Editing a minibinder against a Rhodanobacteraceae response regulator

A tyrosine on a surface loop, just after a proline and a phenylalanine, was the most distinctive residue of this site. The target was a response regulator from Rhodanobacteraceae, possibly just one domain of it, and the binder was a 77-residue minibinder. All structures and outcomes here were computed, so every statement about binding is a prediction and not a measurement.

Target sequence: MTIAGKETAAGSAKDRALVVDDCADLRKLFCLMLDELGFDAIEAANAHVALAILDTAGPFDLLLTDVTMPGSIDGSLLASMAMRRYPGMAIVVTTALPGESLEALPEEIALLPKPFYLTELASYIERARGRSSGAPPR

Starting binder: MARRRADLSAEERRRELRRQGRLLAKLLGVGASSREVRERLGELLGPLMESPEEFDEVFRDVQAELQRRRARARRRR

Here is the predicted structure of the unmutated complex.
């Protein structure tokens, strides 16, 4: 699916994204949204799979993760670990609970309430890119 | 500049909902029943909608997109 003029704005090579959410339908919808924004997205259903993918199939330009996931590692911890391990990667954390404050989540990482418009996702990604350590993962 | 949800005009919001509806149609696939479309639309995109009228508009958009996809599948057979 191509939005008029959007391919030019996405540049010559697609960015890579990792989408982490335990809800399969939402995860796939987010991948379709990221495709609209010029990303090739890979899915993970939980933080353990996500960490394995980050370690073996990188580099990624974006991590989009839900905050609340079953298991020993939730999304805020995943985001915190990812920011330390991959300082150039943009990180966006999504939440079903507007106004939620998470102690494990670094202040630099913005929370995006679900559901969201495509334009909201684009805005949060750009903010996350502006906060990364300056690595150019284009 | 990041755009807040409250800053969208009614026209911009309708455009965004149509985009999301097309993506939902792609997710659900040509075999989705009207019941399934209604249920998934409510679950995945419902909180973005401000009225039953908007829900009905997006629902019709998803159904129209599914019909277009079904028609293309028949021609490519």
């Amino acid at each position: 699916m191509t939005i008029a003029g959007k391919e030019t704005a996405a540049g010559s090579a697609k960015d890579r994204a990792l989408v982490v959410d335990d809800c399969a339908d939402l995860r796939k919808l987010f991948c379709l949204m990221l495709d609209e924004l010029g990303f090739d997205a890979i899915e993970a259903a939980n933080a353990h799979v996500a960490l394995a993918i980050l370690d073996t199939a990188g580099p990624f330009d974006l991590l989009l993760t839900d905050v609340t996931m079953p298991g020993s590692i939730d999304g805020s911890l995943l985001a915190s670990m990812a920011m330390r391990r991959y300082p150039g990667m943009a990180i966006v954390v999504t939440t079903a609970l507007p106004g939620e404050s998470l102690e494990a989540l670094p202040e630099e990482i913005a929370l995006l309430p679900k559901p969201f418009y495509l334009t909201e996702l684009a805005s949060y990604i750009e903010r996350a890119r502006g906060r990364s350590s300056g690595a150019p993962p284009r | 500049m990041a755009r807040r949800r409250a800053d969208l005009s009614a026209e911009e919001r309708r455009r965004e909902l149509r985009r999301q509806g097309r993506l939902l149609a792609k997710l659900l696939g040509v075999g989705a029943s009207s019941r399934e479309v209604r249920e998934r639309l409510g679950e995945l995109l419902g909180p973005l909608m401000e009225s039953p009228e908007e829900f009905d508009e997006v629902f019709r958009d998803v159904q129209a997109e599914l019909q277009r996809r079904r028609a293309r599948a028949r021609r490519r057979r």

That tyrosine, target Tyr117, was surrounded by binder Arg5 and Leu8 from the N-terminal loop, Arg13, Glu16 and Leu17 from helix 1, and Leu48 from helix 2. The two helices also lay against a target helix bearing Asp25, Leu26, Lys28, Leu29, Leu32, Met33 and Glu36. Each variant was made from, and compared with, the best design so far, called the template.

The first variant combined Leu45Gln and Pro47Lys in helix 2, and predicted affinity fell. Leu45 had grazed target Leu29, and Pro47 had rested against target Pro115. Neither replacement kept a stable contact, and the binder docked differently. Polar side chains may suit this nonpolar patch poorly, though the two effects could not be separated.

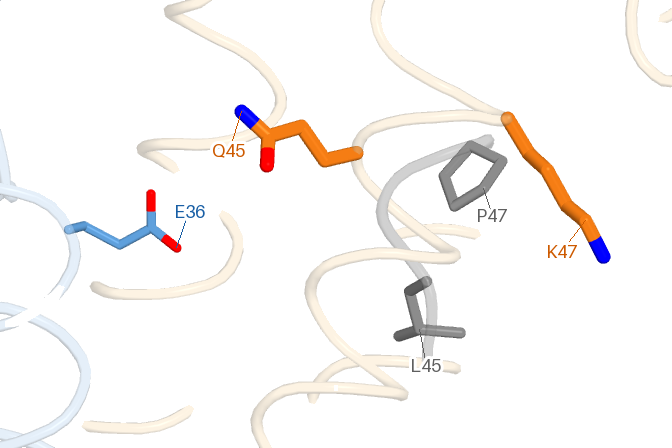
Pro47Lys and Leu45Gln near target Glu36, with the old binder laid onto the new pose, old side chains in gray, new ones in orange and target residues in blue. Each close-up shows one of several predicted models, with close polar atoms joined by dashes; only those that persist from model to model count as bonds in the text.

With Ala6Glu in the loop and Arg19Lys in helix 1, predicted affinity rose. Position 6 had no lasting target contact before or after, and Lys19 only brushed target Leu118, against which the arginine had leaned. Binder Arg13 meanwhile exchanged its packing against Tyr117 for a hydrogen bond to it. These contacts did not clearly explain the gain or assign it to either edit. Both edits entered the template.

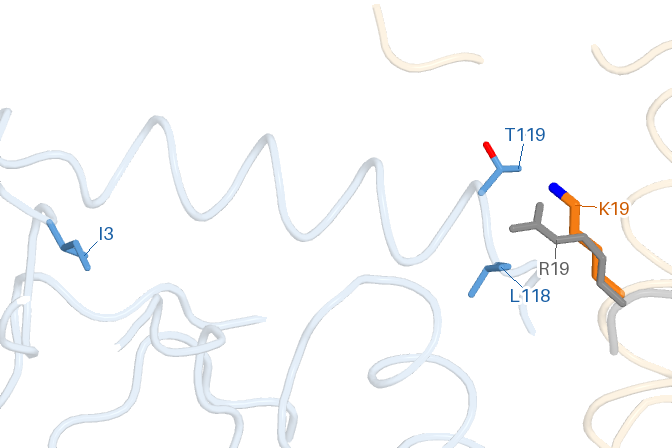
Arg19Lys with target Ile3, Leu118 and Thr119.

Leu27Val in helix 1, together with Leu45Tyr, was predicted to impair binding. Leu27 had lain against target Lys28, while the valine also reached Asp25 and Leu29, and Tyr45 sat more firmly on Leu29 than the leucine had. However, binder Gln20 lost both its contact with target Met33 and its hydrogen bond to the Phe116 backbone, and binder Leu23 left Glu36. The new contacts may have come at the price of unseating helix 1.

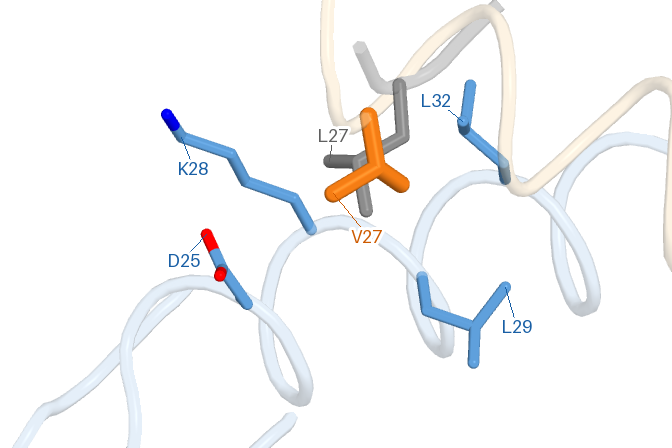
Leu27Val with target Asp25, Lys28, Leu29 and Leu32.

Predicted affinity fell sharply for Lys19Arg with Leu24Ser, both in helix 1. The arginine regained its contact with target Leu118, and Ser24 skimmed Leu29 just as the leucine had. Binder Leu27 picked up Leu29 and Leu32, but Leu23 lost Leu32, and the hydrogen bonds from binder Glu16 to the Thr119 backbone and from the Leu48 backbone to Tyr117 disappeared. Leu24 might support the binder's own fold, but this variant also undid an edit from the improved pair, so the cause remained open.

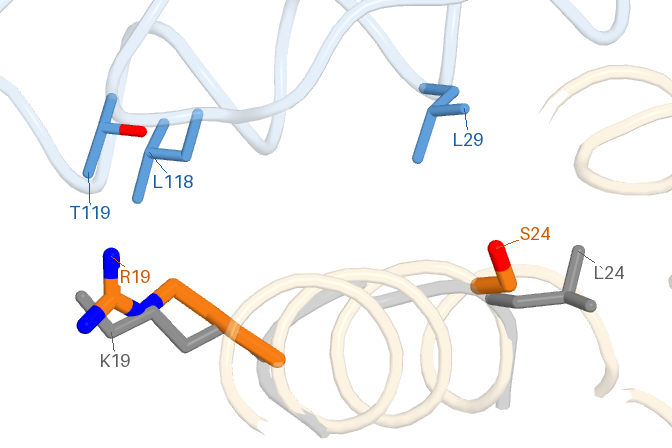
Lys19Arg and Leu24Ser with target Leu29, Leu118 and Thr119.

Glu16Met on its own decreased predicted affinity. The glutamate had lain against target Tyr117 and Thr119 while hydrogen bonding to the backbone of Leu118 and Thr119. Methionine kept the packing but lost the bonds. Backbone amides at the start of a helix are natural partners for a carboxylate, which probably made a nonpolar side chain a poor substitute, even though binder Gln20 now reached Tyr117 and the Leu118 backbone.

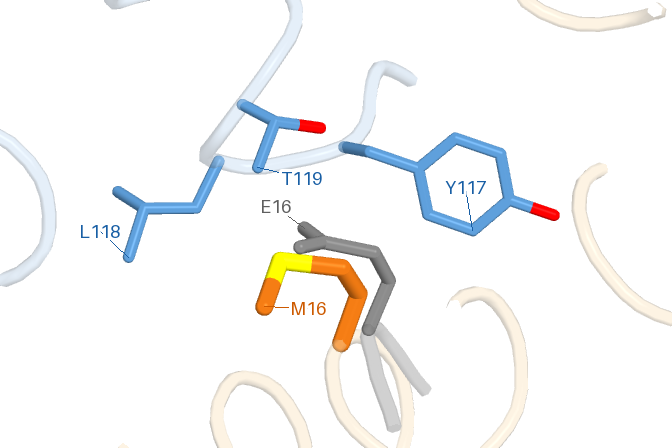
Glu16Met with target Tyr117, Leu118 and Thr119.

Leu8Glu, in the binder's loop, brought a large fall in predicted affinity. The leucine had covered part of target Tyr117, whereas the glutamate found no stable partner. Binder Arg13 gained contact with the ring, but Arg5 lost its hold on Tyr117, its hydrogen bond to the Pro115 backbone and its salt bridge with Glu120. This suggested that Leu8 helped anchor the whole loop.

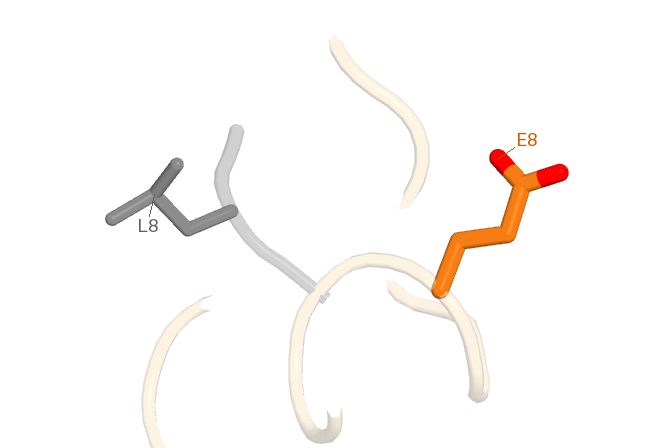
Leu8Glu with the old binder laid onto the new pose and no target residue near enough to draw.

For Leu8His paired with Pro47Arg, predicted affinity decreased steeply. The original residues had made nonpolar contacts with target Tyr117 and Pro115, respectively. The variant could not be placed reliably on the target, so its contacts were unknown. Making both positions more polar may have weakened the grip on that target loop.

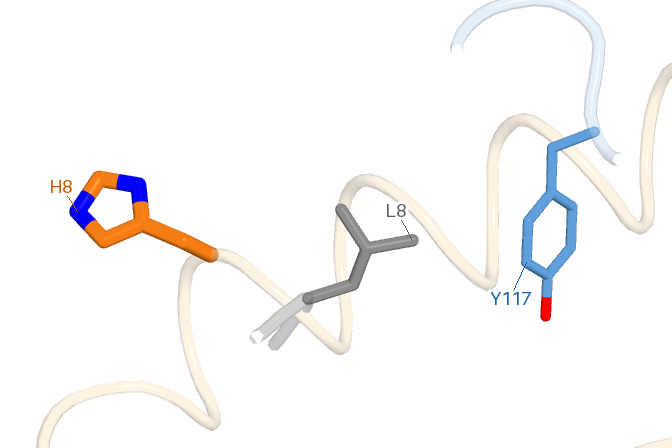
Leu8His beside target Tyr117, with the variant laid onto the template's pose.

Leu23Phe in helix 1 and Leu44Thr in helix 2 were together predicted to impair binding severely. Phe23 touched the same target residues as the leucine, namely Leu32, Met33 and Glu36. The smaller Thr44 kept Leu26 but lost Asp25, and binder Arg40 no longer lay against Asp25 either. Looser packing around that aspartate was one plausible cause, and the extra bulk at position 23 was another.

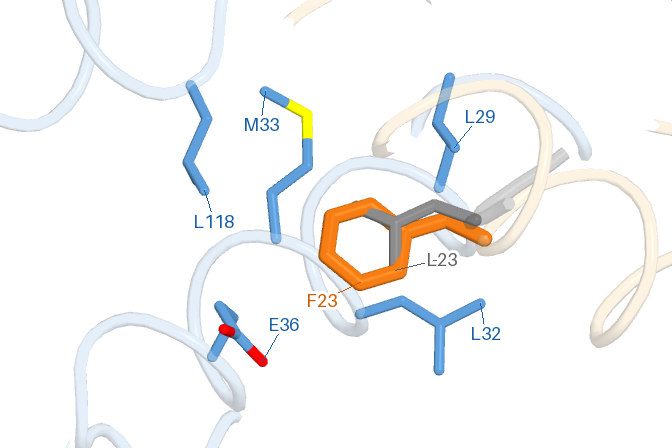
Leu23Phe with target Leu29, Leu32, Met33, Glu36 and Leu118.

Combining Leu23Glu with Leu45Tyr made predicted affinity fall a long way. No trustworthy pose emerged to compare with the template, where Leu45 had lightly touched target Leu29 and Pro115. A glutamate in place of Leu23 would face nonpolar Leu32 and Met33 and the like charge of Glu36, which seemed unfavorable, although Tyr45 could also have contributed.

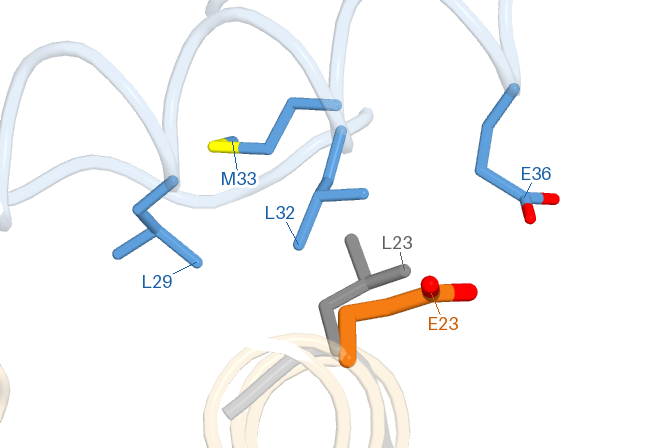
Leu23Glu with target Leu29, Leu32, Met33 and Glu36, the variant laid onto the template's pose.

The single edit Arg13Phe in helix 1 greatly decreased predicted affinity. A hydrogen bond to target Tyr117 gave way to contact between the two aromatic residues. Binder Arg5 gained a backbone hydrogen bond to Tyr117 but lost its links to the Pro115 backbone and Glu120, and Glu16 lost its bond to the Leu118 backbone. A rigid ring on this crowded side of the tyrosine apparently disturbed the surrounding polar network.

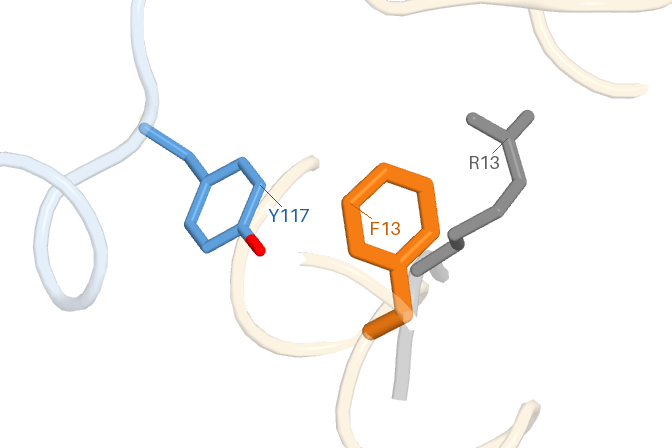
Arg13Phe beside target Tyr117.

Predicted affinity also fell with Gln20Phe in helix 1. The glutamine had touched target Met33 and hydrogen bonded to the Phe116 backbone. Phenylalanine spread across Leu29, Met33, Phe116 and Tyr117, but its side chain could not make that bond. Binder Arg13 reverted from bonding with Tyr117 to resting against it, and Leu44 lost Asp25. Wider nonpolar contact did not seem to repay these losses.

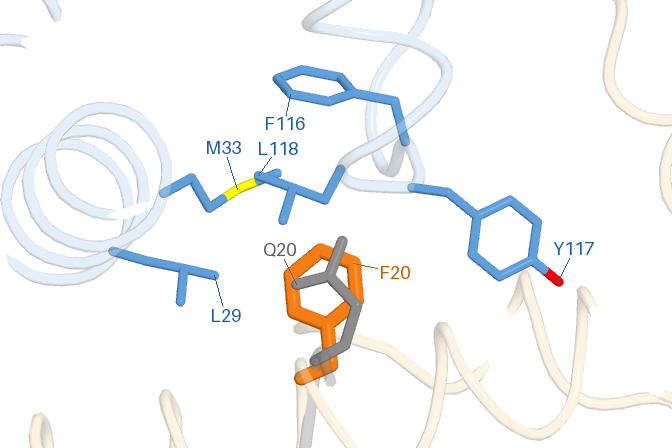
Gln20Phe with target Leu29, Met33, Phe116, Tyr117 and Leu118.

Leu8Val was predicted to impair binding markedly. The shorter side chain only just reached target Tyr117. Binder Arg13 again traded its hydrogen bond to the tyrosine for packing, and Glu16 lost its bond to the Thr119 backbone. Taken with Leu8Glu, this suggested that position 8 needed leucine's reach as well as its nonpolar character.

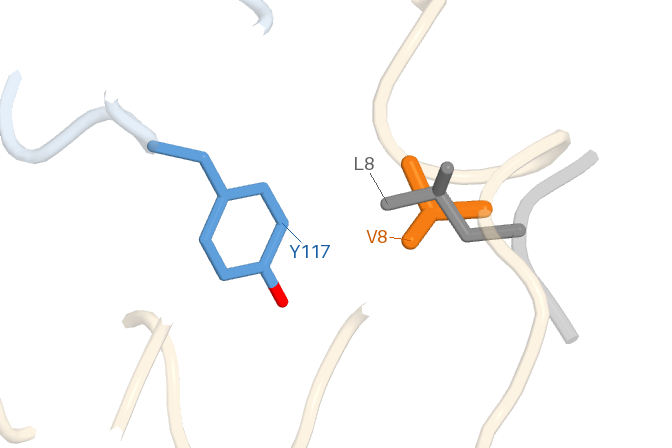
Leu8Val beside target Tyr117.

With Leu45Ile, predicted affinity decreased. The leucine's faint contacts with target Leu29 and Pro115 vanished, with no other change noted at the interface. Isoleucine has the same size but branches closer to the backbone, so it may have fitted less well against the target or within helix 2.

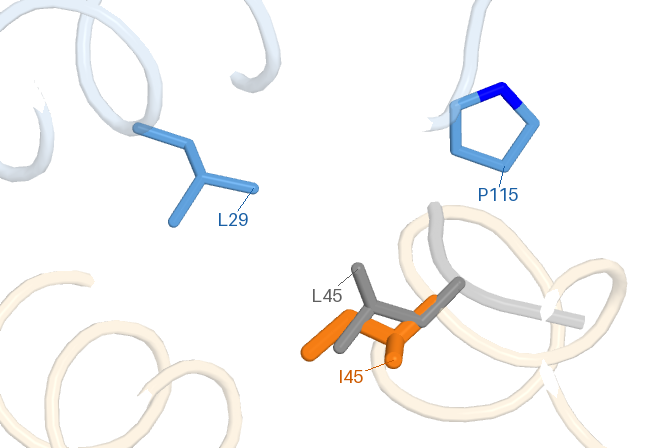
Leu45Ile with target Leu29 and Pro115.

Arg5Ile and Glu16Trp together produced a steep fall in predicted affinity. The docking was too uncertain for new contacts to be read. Neither new side chain could reproduce the old polar links, from Arg5 to target Pro115 and Glu120 and from Glu16 to the Leu118 and Thr119 backbone, so the variant probably lost anchors on both sides of Tyr117.

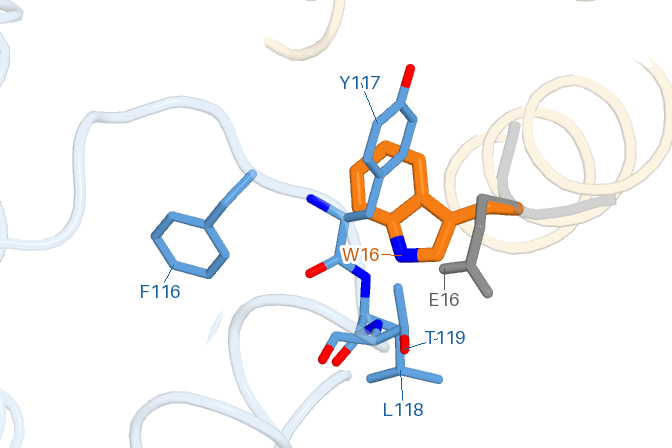
Glu16Trp with target Phe116, Tyr117, Leu118 and Thr119, the variant laid onto the template's pose.

Predicted affinity decreased greatly with Arg40Asn in helix 2. The arginine had lain along target Asp25 and formed a salt bridge with it, while the short, neutral asparagine scarcely reached it. As nothing else was seen to change, the lost charge pairing and reach were the likely cause.

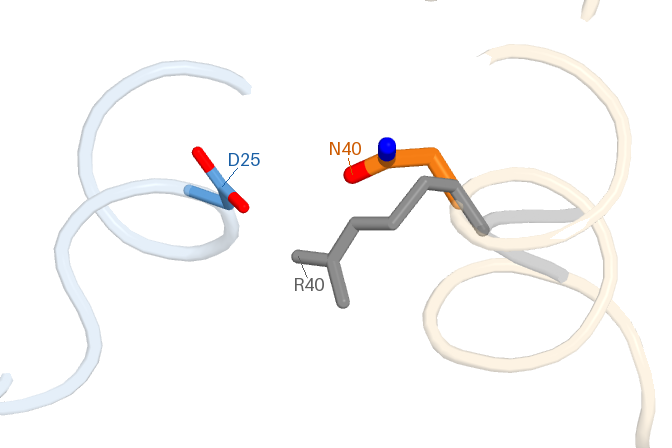
Arg40Asn beside target Asp25.

Leu23Asp with Pro47Ala was predicted to impair binding heavily. This variant had no dependable pose either. Aspartate would put a negative charge where Leu23 had met target Leu32, Met33 and Glu36, and alanine would offer Pro115 less surface than proline did. The result echoed the Leu23Glu variant, though neither tested the acid alone.

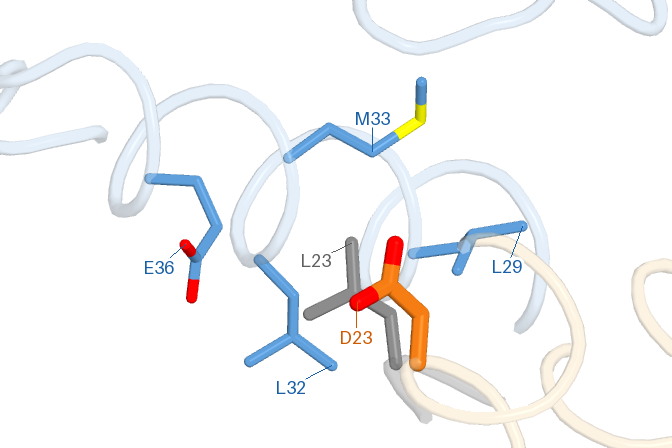
Leu23Asp with target Leu29, Leu32, Met33 and Glu36, the variant laid onto the template's pose.

With Gln20Asn, predicted affinity increased. The shorter amide kept the hydrogen bond to the target Phe116 backbone and gave up contact with Met33. Binder Glu16 gained a hydrogen bond to Thr119 while losing the one to the Leu118 backbone, and the Leu48 backbone lost its bond to Tyr117. The contacts did not fully explain the gain, but alongside Gln20Phe they suggested that a compact hydrogen bonding group suited this position better than bulk. The edit was kept.

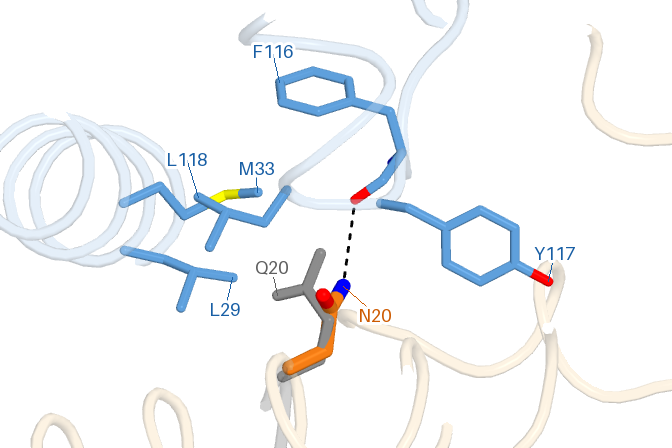
Gln20Asn with target Leu29, Met33, Phe116, Tyr117 and Leu118.

That variant was the best overall. It carried Ala6Glu, Arg19Lys and Gln20Asn, had a confidently modelled interface, and was predicted to bind far better than the starting design.

Final binder: MARRREDLSAEERRRELRKNGRLLAKLLGVGASSREVRERLGELLGPLMESPEEFDEVFRDVQAELQRRRARARRRR

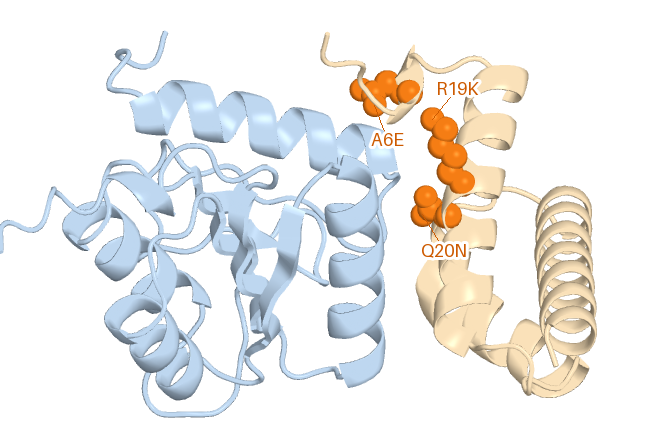
The final complex, with the target in pale blue, the binder in pale orange and the side chains that differ from the start as orange spheres.

For this target, the predictions favor a binder that surrounds Tyr117 with nonpolar contacts and satisfies the polar groups beside it. Leucine at binder position 8 covers the tyrosine, along with Leu17 and Leu48, which were never varied. Arg5 reaches the target's Pro115 backbone and Glu120, Glu16 hydrogen bonds to Thr119, and a short amide at position 20 meets the Phe116 backbone. On the target helix, the predictions favor a long, positive side chain at binder position 40 for Asp25, and the final model also pairs binder Arg22 with Glu36. Leucine is preferred to isoleucine at position 45. Leu23 over target Leu32 and Met33, Leu44 over Asp25 and Leu26, and Pro47 against Pro115 look worth keeping, though they were only changed in paired edits, as were the retained Glu6 and Lys19.

The predictions disfavor a shorter or acidic residue at binder position 8, phenylalanine at 13 or 20, nonpolar replacements for Glu16, a short neutral residue at 40 and, less certainly, an acid at 23. Above all, they argue against adding nonpolar contact at the expense of the hydrogen bonds around the target's tyrosine loop.